# Designing an antibody Fv against a Hypocreales deaminase

The target is 2-iminobutanoate/2-iminopropanoate deaminase from Hypocreales: MASRTPVFTKDAPAPMGGLLSQGIVANGFVFTSGAIAQDPTTGQVIDGDIEEHTHRCIKNLGAILEAAGSSLNDVIEVTIYMASSEKFARMNEVYKIYWGDVKPARTTVFMSELPPKTLLEMKCVGLVTR

The starting Fv, with heavy (HC) and light (LC) chains each numbered sequentially: VH: QVQLQQSGPELVRPGASVKMSCKASGYTFTDYFIHWVKQRPGQALEWIGMIFPFNGYTTLNQKFRGKATLNVDKSSNTAYMQLSSLTSEDSAVYYCARLGLSDQYWGQGTTLTVSS VL: DIQMTQSPASLSASVGETVTITCRASENILKYVTWYQQKQGKSPQLLVYNSKKLGEGVPSRFSGSGSGTQFSLKINSLQPEDFGGYFCQHDLYAVTTFGGGTKLEVK

Predicted structure:
């Protein structure tokens, strides 16, 4: 019987308004919700520019993955949402720090609007290995 | 309160090396890039480079490759810049900074004097 | 690297005058210009970011404008505290550069 297991960790931002899970585990995969550059302790979007926001998004995803028995090294697909293409090159300079020889599949979408103060949002799918 | 506290003035001879520090407080050190900026007396600011304390990832201005080396010590929340093969052209005030959009924090500067 | 050509290099003006400082980028940098004020012996202070957004606590007599390759900082009705150095900076790419600066002096 197929099952869906919600993921929760206090090391990632709390789910907005109880409307979603941080992630769902099913069939050996973890599917994360969209992560923005929220500080998991305060719930506020951090200061900084695209570099710091990229790092914070990936760190938040990493916390969800670890709670699911996965890791950033187990990621197979990343989706990135940006408000514009203008800082795409700067985002990529930070993104490339996190993946080495085997890089996840990736899609980037440039869209008209993101939540207030948000520069990007990211989600991923990872393999549950533990 | 975010603060960047830089090391004191340096007086050094040509050909030597110097290492200056920038101690961060009031925020999570590993979450923000630290920038380094040079300013000679009466002249414009020059961007030297930036370092990501999370893993030491560094981007340098091409002009400073071979001149400046950036490092961090995560246990002490301190960024370092080393300048090598000093000449009189290296006499300047050096700033460290956190350069977000509207959230900018500058150290007080370290004055370097290179004199025979 | 993107070059930022700032003009004029120096400017004399009287209290109450309106002045304009310009920066030209060597290539299209969209809106990504930051303006700083620097008093002698002090670190730079943010005035304007993203071409025209005022930093916190910056008086409304300061305004920024421009996009693409041409940018301006305007100071309406100069006050005694406005004399000093002014710099532009681009921040479209990770490698950033500053303009040559403008020294604003009392006439």
């Amino acid at each position: 019987m197929a099952s869906r297991t919600p993921v929760f960790t206090k090391d990632a931002p709390a789910p907005m308004g109880g409307l979603l899970s941080q992630g769902i585990v099913a069939n050996g995969f973890v599917f994360t919700s969209g992560a923005i550059a929220q500080d998991p302790t305060t719930g506020q979007v951090i200061d900084g520019d695209i570099e710091e926001h990229t790092h914070r998004c990936i760190k938040n995803l990493g916390a969800i993955l670890e709670a699911a028995g996965s890791s950033l090294n187990d990621v197979i697909e990343v989706t990135i949402y940006m408000a514009s293409s203008e800082k795409f090159a700067r985002m990529n300079e930070v993104y490339k720090i996190y993946w080495g020889d085997v890089k996840p599949a990736r899609t980037t979408v440039f869209m008209s609007e993101l939540p207030p103060k948000t520069l990007l949002e990211m989600k991923c799918v990872g393999l549950v290995t533990r | 309160q975010v603060q960047l506290q830089q090391s004191g003035p340096e007086l050094v001879r040509p050909g030597a090396s110097v290492k200056m520090s920038c101690k961060a407080s009031g925020y999570t050190f590993t979450d923000y890039f630290i920038h380094w900026v040079k300013q000679r007396p009466g002249q414009a600011l020059e961007w030297i480079g930036m370092i990501f304390p999370f893993n030491g990832y560094t981007t340098l201005n091409q002009k400073f490759r071979g001149k400046a080396t950036l490092n961090v010590d995560k246990s002490s929340n301190t960024a370092y810049m080393q300048l090598s093969s000093l000449t009189s052209e290296d006499s300047a005030v050096y700033y460290c900074a956190r350069l977000g959009l509207s959230d900018q924090y500058w150290g007080q500067g370290t004055t370097l004097t290179v004199s025979s | 690297d993107i070059q930022m050509t700032q003009s004029p290099a120096s400017l004399s003006a009287s209290v109450g005058e309106t002045v304009t400082i310009t920066c030209r980028a060597s290539e299209n940098i969209l809106k990504y210009v930051t303006w700083y004020q620097q008093k002698q012996g002090k670190s730079p202070q943010l005035l304007v970011y993203n071409s025209k957004k005022l930093g916190e606590g910056v008086p409304s007599r300061f305004s920024g404008s421009g996009s693409g390759t041409q940018f301006s900082l305007k100071i309406n009705s100069l006050q005694p505290e406005d004399f000093g150095g002014y710099f532009c900076q681009h921040d479209l790419y990770a490698v950033t550069t500053f303009g040559g600066g403008t020294k604003l002096e009392v006439k």

All structures and effects on binding described here are computed, and none has been tested by experiment.

## CDR-H1 and the target helix bearing E51 and E52

The first design makes the substitution HC F33->N. The phenylalanine rests against target E51 and V94, and its backbone hydrogen-bonds to target E52. The variant is predicted to bind less tightly than the starting Fv, so HC F33 stays. Asparagine keeps the backbone bond and adds a side-chain bond to target E52, but gives up the ring's contacts. The new bond apparently does not repay the lost packing.

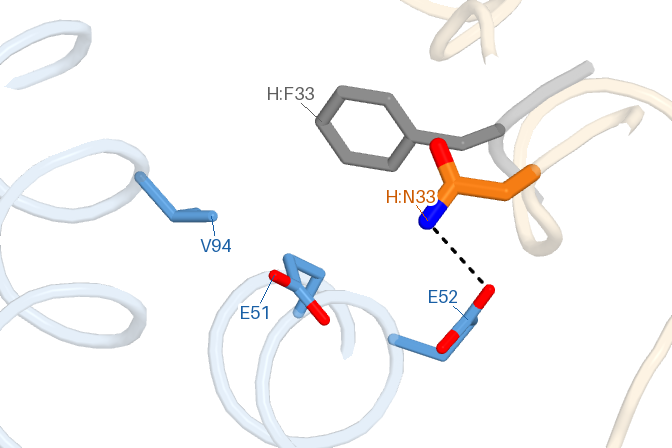
HC F33->N beside target E51, E52 and V94, with the old side chain gray, the new one orange and target residues blue. Here and below, any dashes link polar atoms that lie close in one sampled model; the text counts only contacts that most of the models share.

HC T30->S removes a methyl group from a residue that only grazes target H55. Predicted binding is higher, and this becomes the best design so far. Serine grazes the same histidine, so the contacts do not explain the gain.

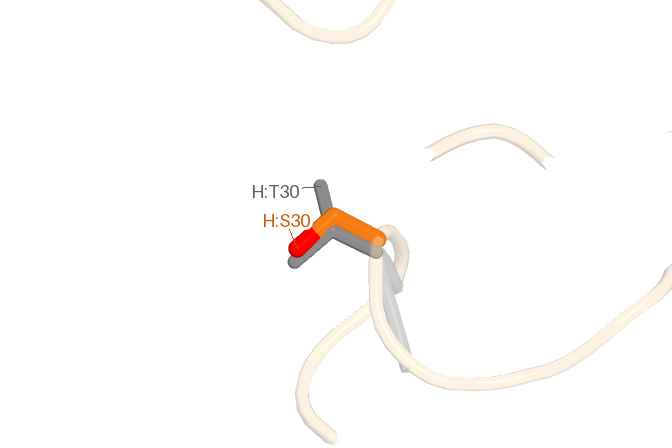
HC T30->S, with no target residue near enough to draw.

HC F33->L puts a branched aliphatic side chain in place of the ring lying against target E51 and V94. Computed affinity declines sharply, and the substitution is dropped. The variant cannot be placed reliably on the target, so its contacts are unknown, but hydrophobicity alone seems insufficient here.

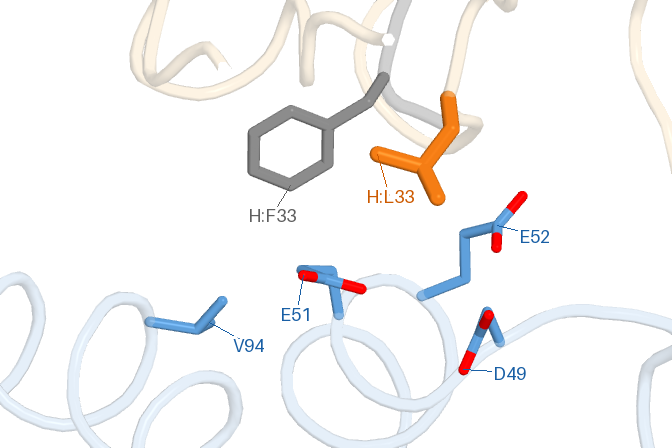
HC F33->L with target D49, E51, E52 and V94.

## The target helix bearing R90 and E93

LC A94->Y enlarges a CDR-L3 residue that lightly brushes target E51 and R90. The modeled complex is much weaker than with the best design so far, and alanine stays. Tyrosine does lie against target R90 and E93, so the contacts give no clear cause. The ring may be costly to accommodate.

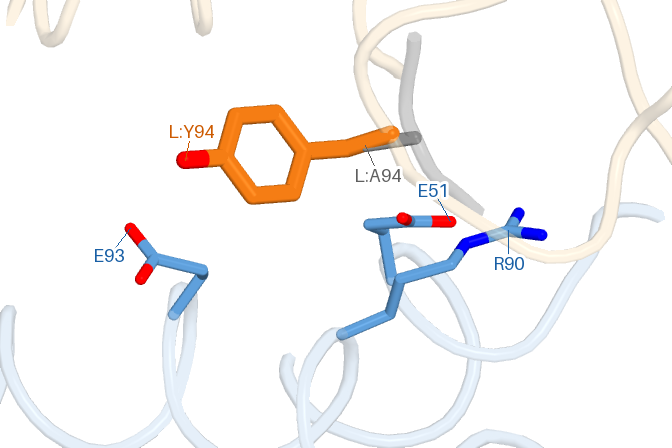
LC A94->Y with target E51, R90 and E93.

HC Y57->R replaces a CDR-H2 tyrosine that hydrogen-bonds to target E93 and leans on target I97. Predicted binding is about steady, and tyrosine is retained. Arginine forms a salt bridge with target E93 and bonds to its backbone, but leaves target I97 and approaches the positive target K96. HC F33 also loses touch with target V94. These gains and losses plausibly cancel.

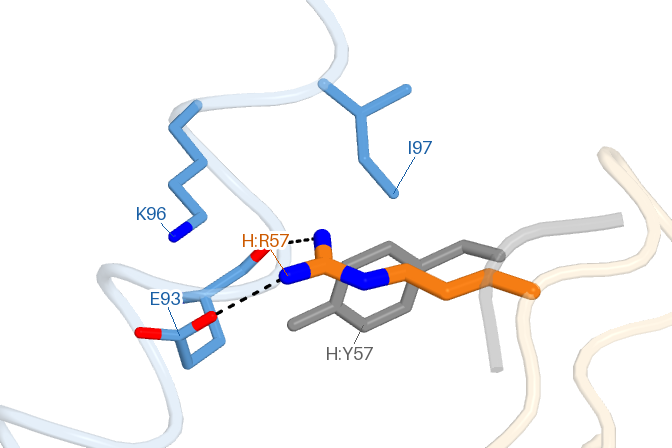
HC Y57->R with target E93, K96 and I97.

## Heavy-chain loops along the target's acidic stretch

HC L101->A shortens a CDR-H3 side chain that sits against target D49 and L119. Predicted affinity falls steeply, so leucine stays. Alanine only skims target G48 and D49, which suggests that leucine's nonpolar bulk is needed to fill this space.

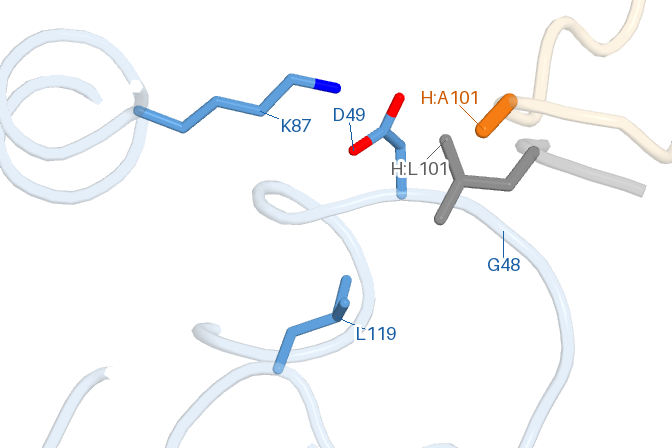
HC L101->A with target G48, D49, K87 and L119.

HC F33->N returns, now alongside HC S30, again removing the ring from target E51 and V94. The variant is expected to bind far less tightly than the best design so far and is set aside. Asparagine again bonds to target E52, while HC Y57, HC D103 and LC Y32 lose hydrogen bonds to target E93, G48 and E86, respectively. A short side chain here may unsettle the seating of both chains.

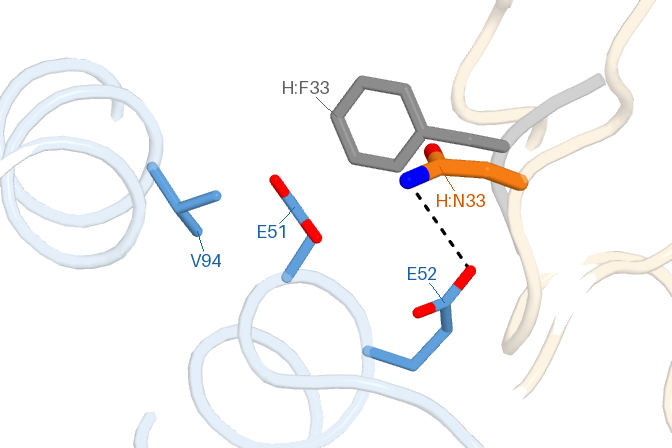
HC F33->N with target E51, E52 and V94.

HC D103->E lengthens an acidic CDR-H3 side chain that presses against the like-charged target D47 and hydrogen-bonds to the backbone of target G48. Modeled binding is higher, and the substitution joins HC S30 in the best design so far. The backbones of HC L101, S102 and E103 now bond to target D47, as does the HC S102 side chain. The two negative charges remain close, but the extra methylene probably lets the loop settle around the target's carboxylate.

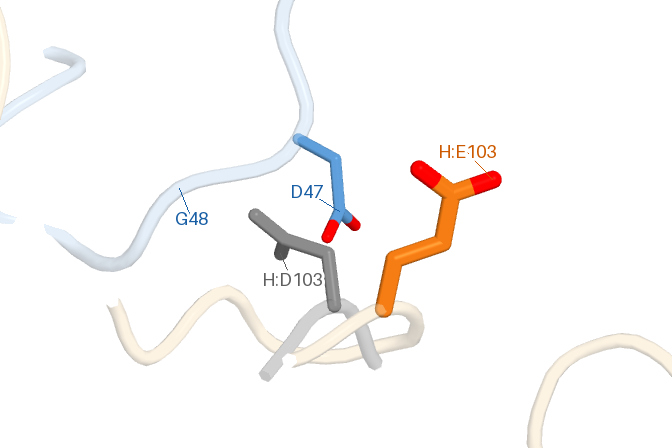
HC D103->E with target D47 and G48.

## Around the target's basic residues

HC D31->L removes the charge from a CDR-H1 residue that forms salt bridges with target R56 and K59, and both touches and hydrogen-bonds to target H55. Computed affinity declines greatly, and aspartate stays. No dependable model of the complex emerges. Leucine cannot make those polar interactions, which is the likely cost.

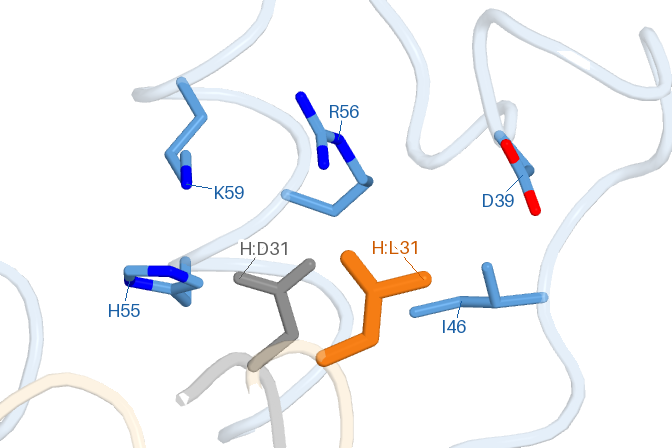
HC D31->L with target D39, I46, H55, R56 and K59.

LC L92->D alters a CDR-L3 residue whose side chain meets target E86 and whose backbone bonds to target R90. The predicted complex is much weaker than with the best design so far, so leucine remains. Aspartate hardly reaches target R90, LC A94 loses contact with that arginine, and the bond between LC Y32 and target E86 disappears. Repulsion from target E86 may outweigh any attraction to the arginine.

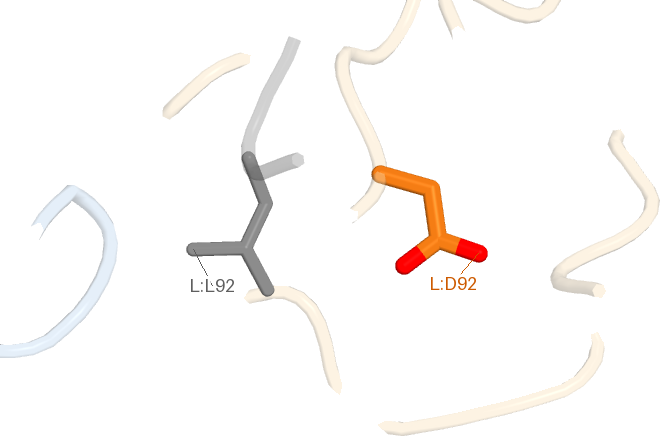
LC L92->D, with the old binder overlaid on the new pose and no target residue near enough to draw.

## CDR-H1 against the charged helix face

HC F33->R introduces a positive charge where the ring contacts target E51 and V94. Predicted binding is higher, making this the best design so far. Arginine lies along target E51 and E52, forms salt bridges with both and keeps the backbone bond. HC F52 also gains contact with target E51 and V94. Length combined with complementary charge, which neither asparagine nor leucine offers, probably outweighs the nearby positive target R90 and the lost bond between HC Y57 and target E93.

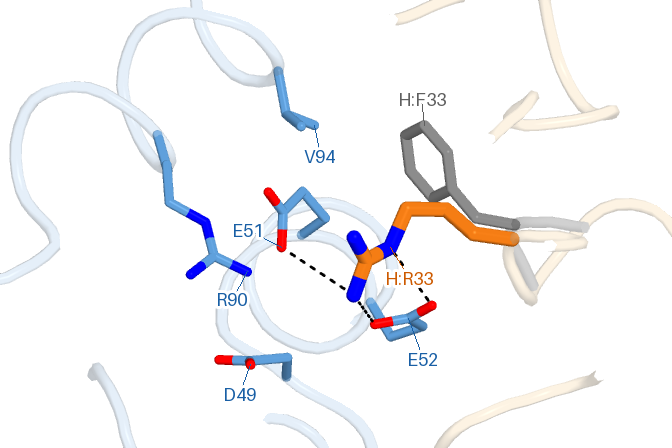
HC F33->R with target D49, E51, E52, R90 and V94.

HC R33->Y puts an aromatic ring in place of the arginine paired with target E51 and E52. Modeled affinity drops sharply, and arginine is kept. Tyrosine touches both glutamates and hydrogen-bonds to target H55, while HC D31 loses its hold on that histidine. Packing persists but the salt bridges do not, pointing to charge as much of arginine's advantage.

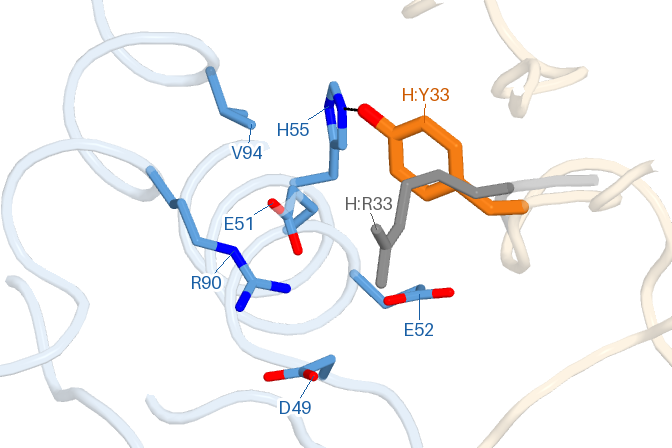
HC R33->Y with target residues including E51, E52 and H55.

HC D31->Y swaps in a large ring for the aspartate that engages target H55, R56 and K59. The variant is predicted to bind far less tightly than the best design so far and is discarded. Its placement on the target is uncertain. Like leucine, tyrosine is neutral and bulkier than aspartate, so both results suggest that this basic patch prefers a small acid.

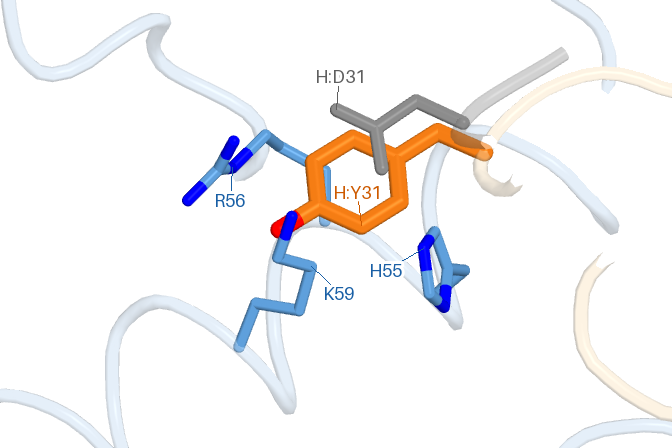
HC D31->Y overlaid on the earlier design's pose, with target H55, R56 and K59.

## CDR-H3 and the target loop at D47

HC E103->N neutralizes a residue whose backbone bonds to target D47 and whose carboxylate lies near it. Computed binding is essentially steady, and glutamate stays. Asparagine preserves the backbone bond without the repulsion, so neither charge nor length seems essential. The original aspartate may simply have held its charge in an awkward place.

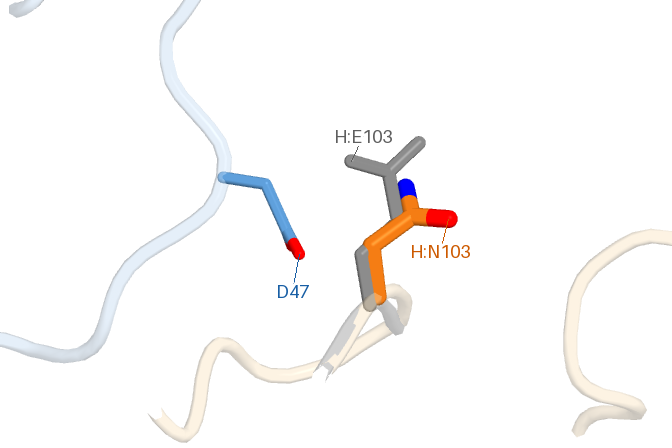
HC E103->N with target D47.

HC G100->T adds a branched side chain where glycine makes glancing contact with target D47 and G48. Predicted affinity declines, and glycine is retained. Threonine touches both residues and bonds to the side chain and backbone of target D47. However, HC L101 loses its backbone bond to that aspartate, and HC R33 and Y57 lose some packing. The added bulk probably disturbs the fit of its neighbors.

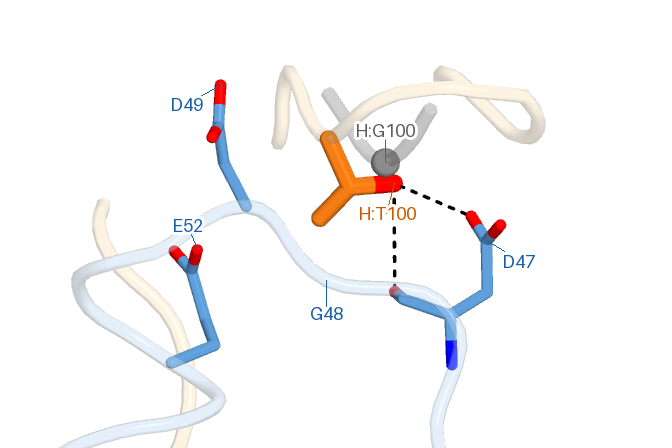
HC G100->T with target D47, G48, D49 and E52.

## CDR-L3 and CDR-H2 at the target helices

LC Y93->Q changes a residue that only brushes target R90. The variant is expected to bind about as tightly as the best design so far, which keeps its tyrosine. Glutamine is similarly peripheral. Although LC L92 loses contact with target E86, the ring at LC 93 appears to contribute little.

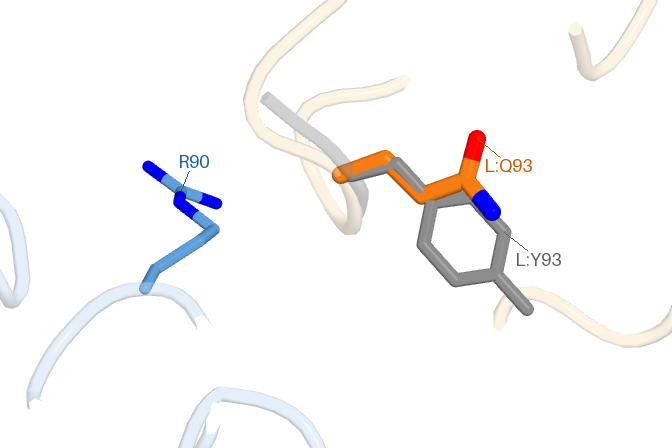
LC Y93->Q with target R90.

HC F52->N puts a small amide in place of a ring nestled among target E51, E52, H55 and V94. Predicted binding is much lower, so phenylalanine stays. The variant has no reliably modeled binding arrangement. The likely loss is a broad nonpolar surface spanning both target helices.

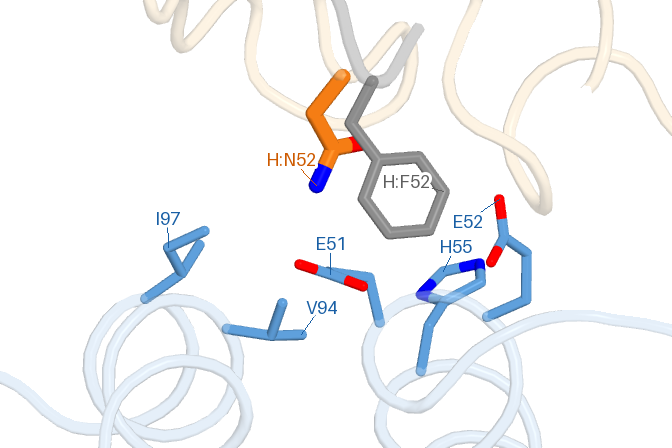
HC F52->N overlaid on the earlier design's pose, with target E51, E52, H55, V94 and I97.

## The whole interface

The best design overall carries HC T30->S/F33->R/D103->E. It is predicted to bind far more tightly than the starting Fv, and its interface is modeled with confidence.

Its sequence is: VH: QVQLQQSGPELVRPGASVKMSCKASGYTFSDYRIHWVKQRPGQALEWIGMIFPFNGYTTLNQKFRGKATLNVDKSSNTAYMQLSSLTSEDSAVYYCARLGLSEQYWGQGTTLTVSS VL: DIQMTQSPASLSASVGETVTITCRASENILKYVTWYQQKQGKSPQLLVYNSKKLGEGVPSRFSGSGSGTQFSLKINSLQPEDFGGYFCQHDLYAVTTFGGGTKLEVK

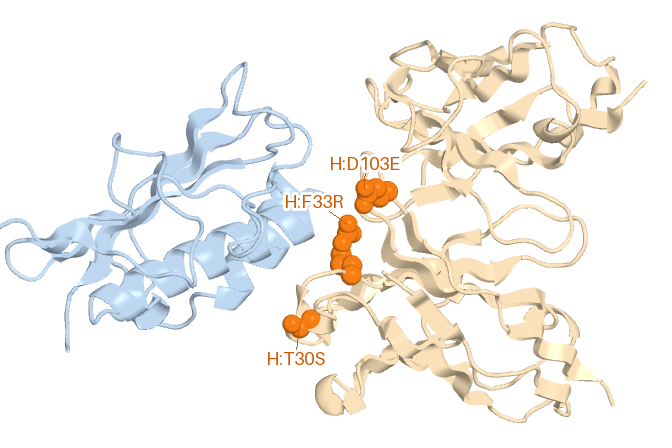
The final complex, with the target pale blue, the binder pale orange and the side chains that differ from the start as orange spheres.

The predictions favor a binder that matches both charged patches on the target helix facing CDR-H1: aspartate at HC 31 for target H55, R56 and K59, and arginine at HC 33 for target E51 and E52. Serine is preferred to threonine at HC 30, for no evident structural reason.

They also favor substantial nonpolar side chains at the packing positions: phenylalanine at HC 52 across the two helices, leucine at HC 101 against target L119, and leucine at LC 92 against target E86. CDR-H3 does best when its backbone can bond to target D47, with glycine at HC 100 and glutamate or asparagine at HC 103. There is some latitude at HC 57, which accepts arginine, and at LC 93, which accepts glutamine.

The models argue against bulky neutral residues at HC 31, giving up the positive charge at HC 33, shrinking HC 52 or HC 101, placing an acid at LC 92, and enlarging HC 100 or LC 94, even when the larger side chain adds contacts.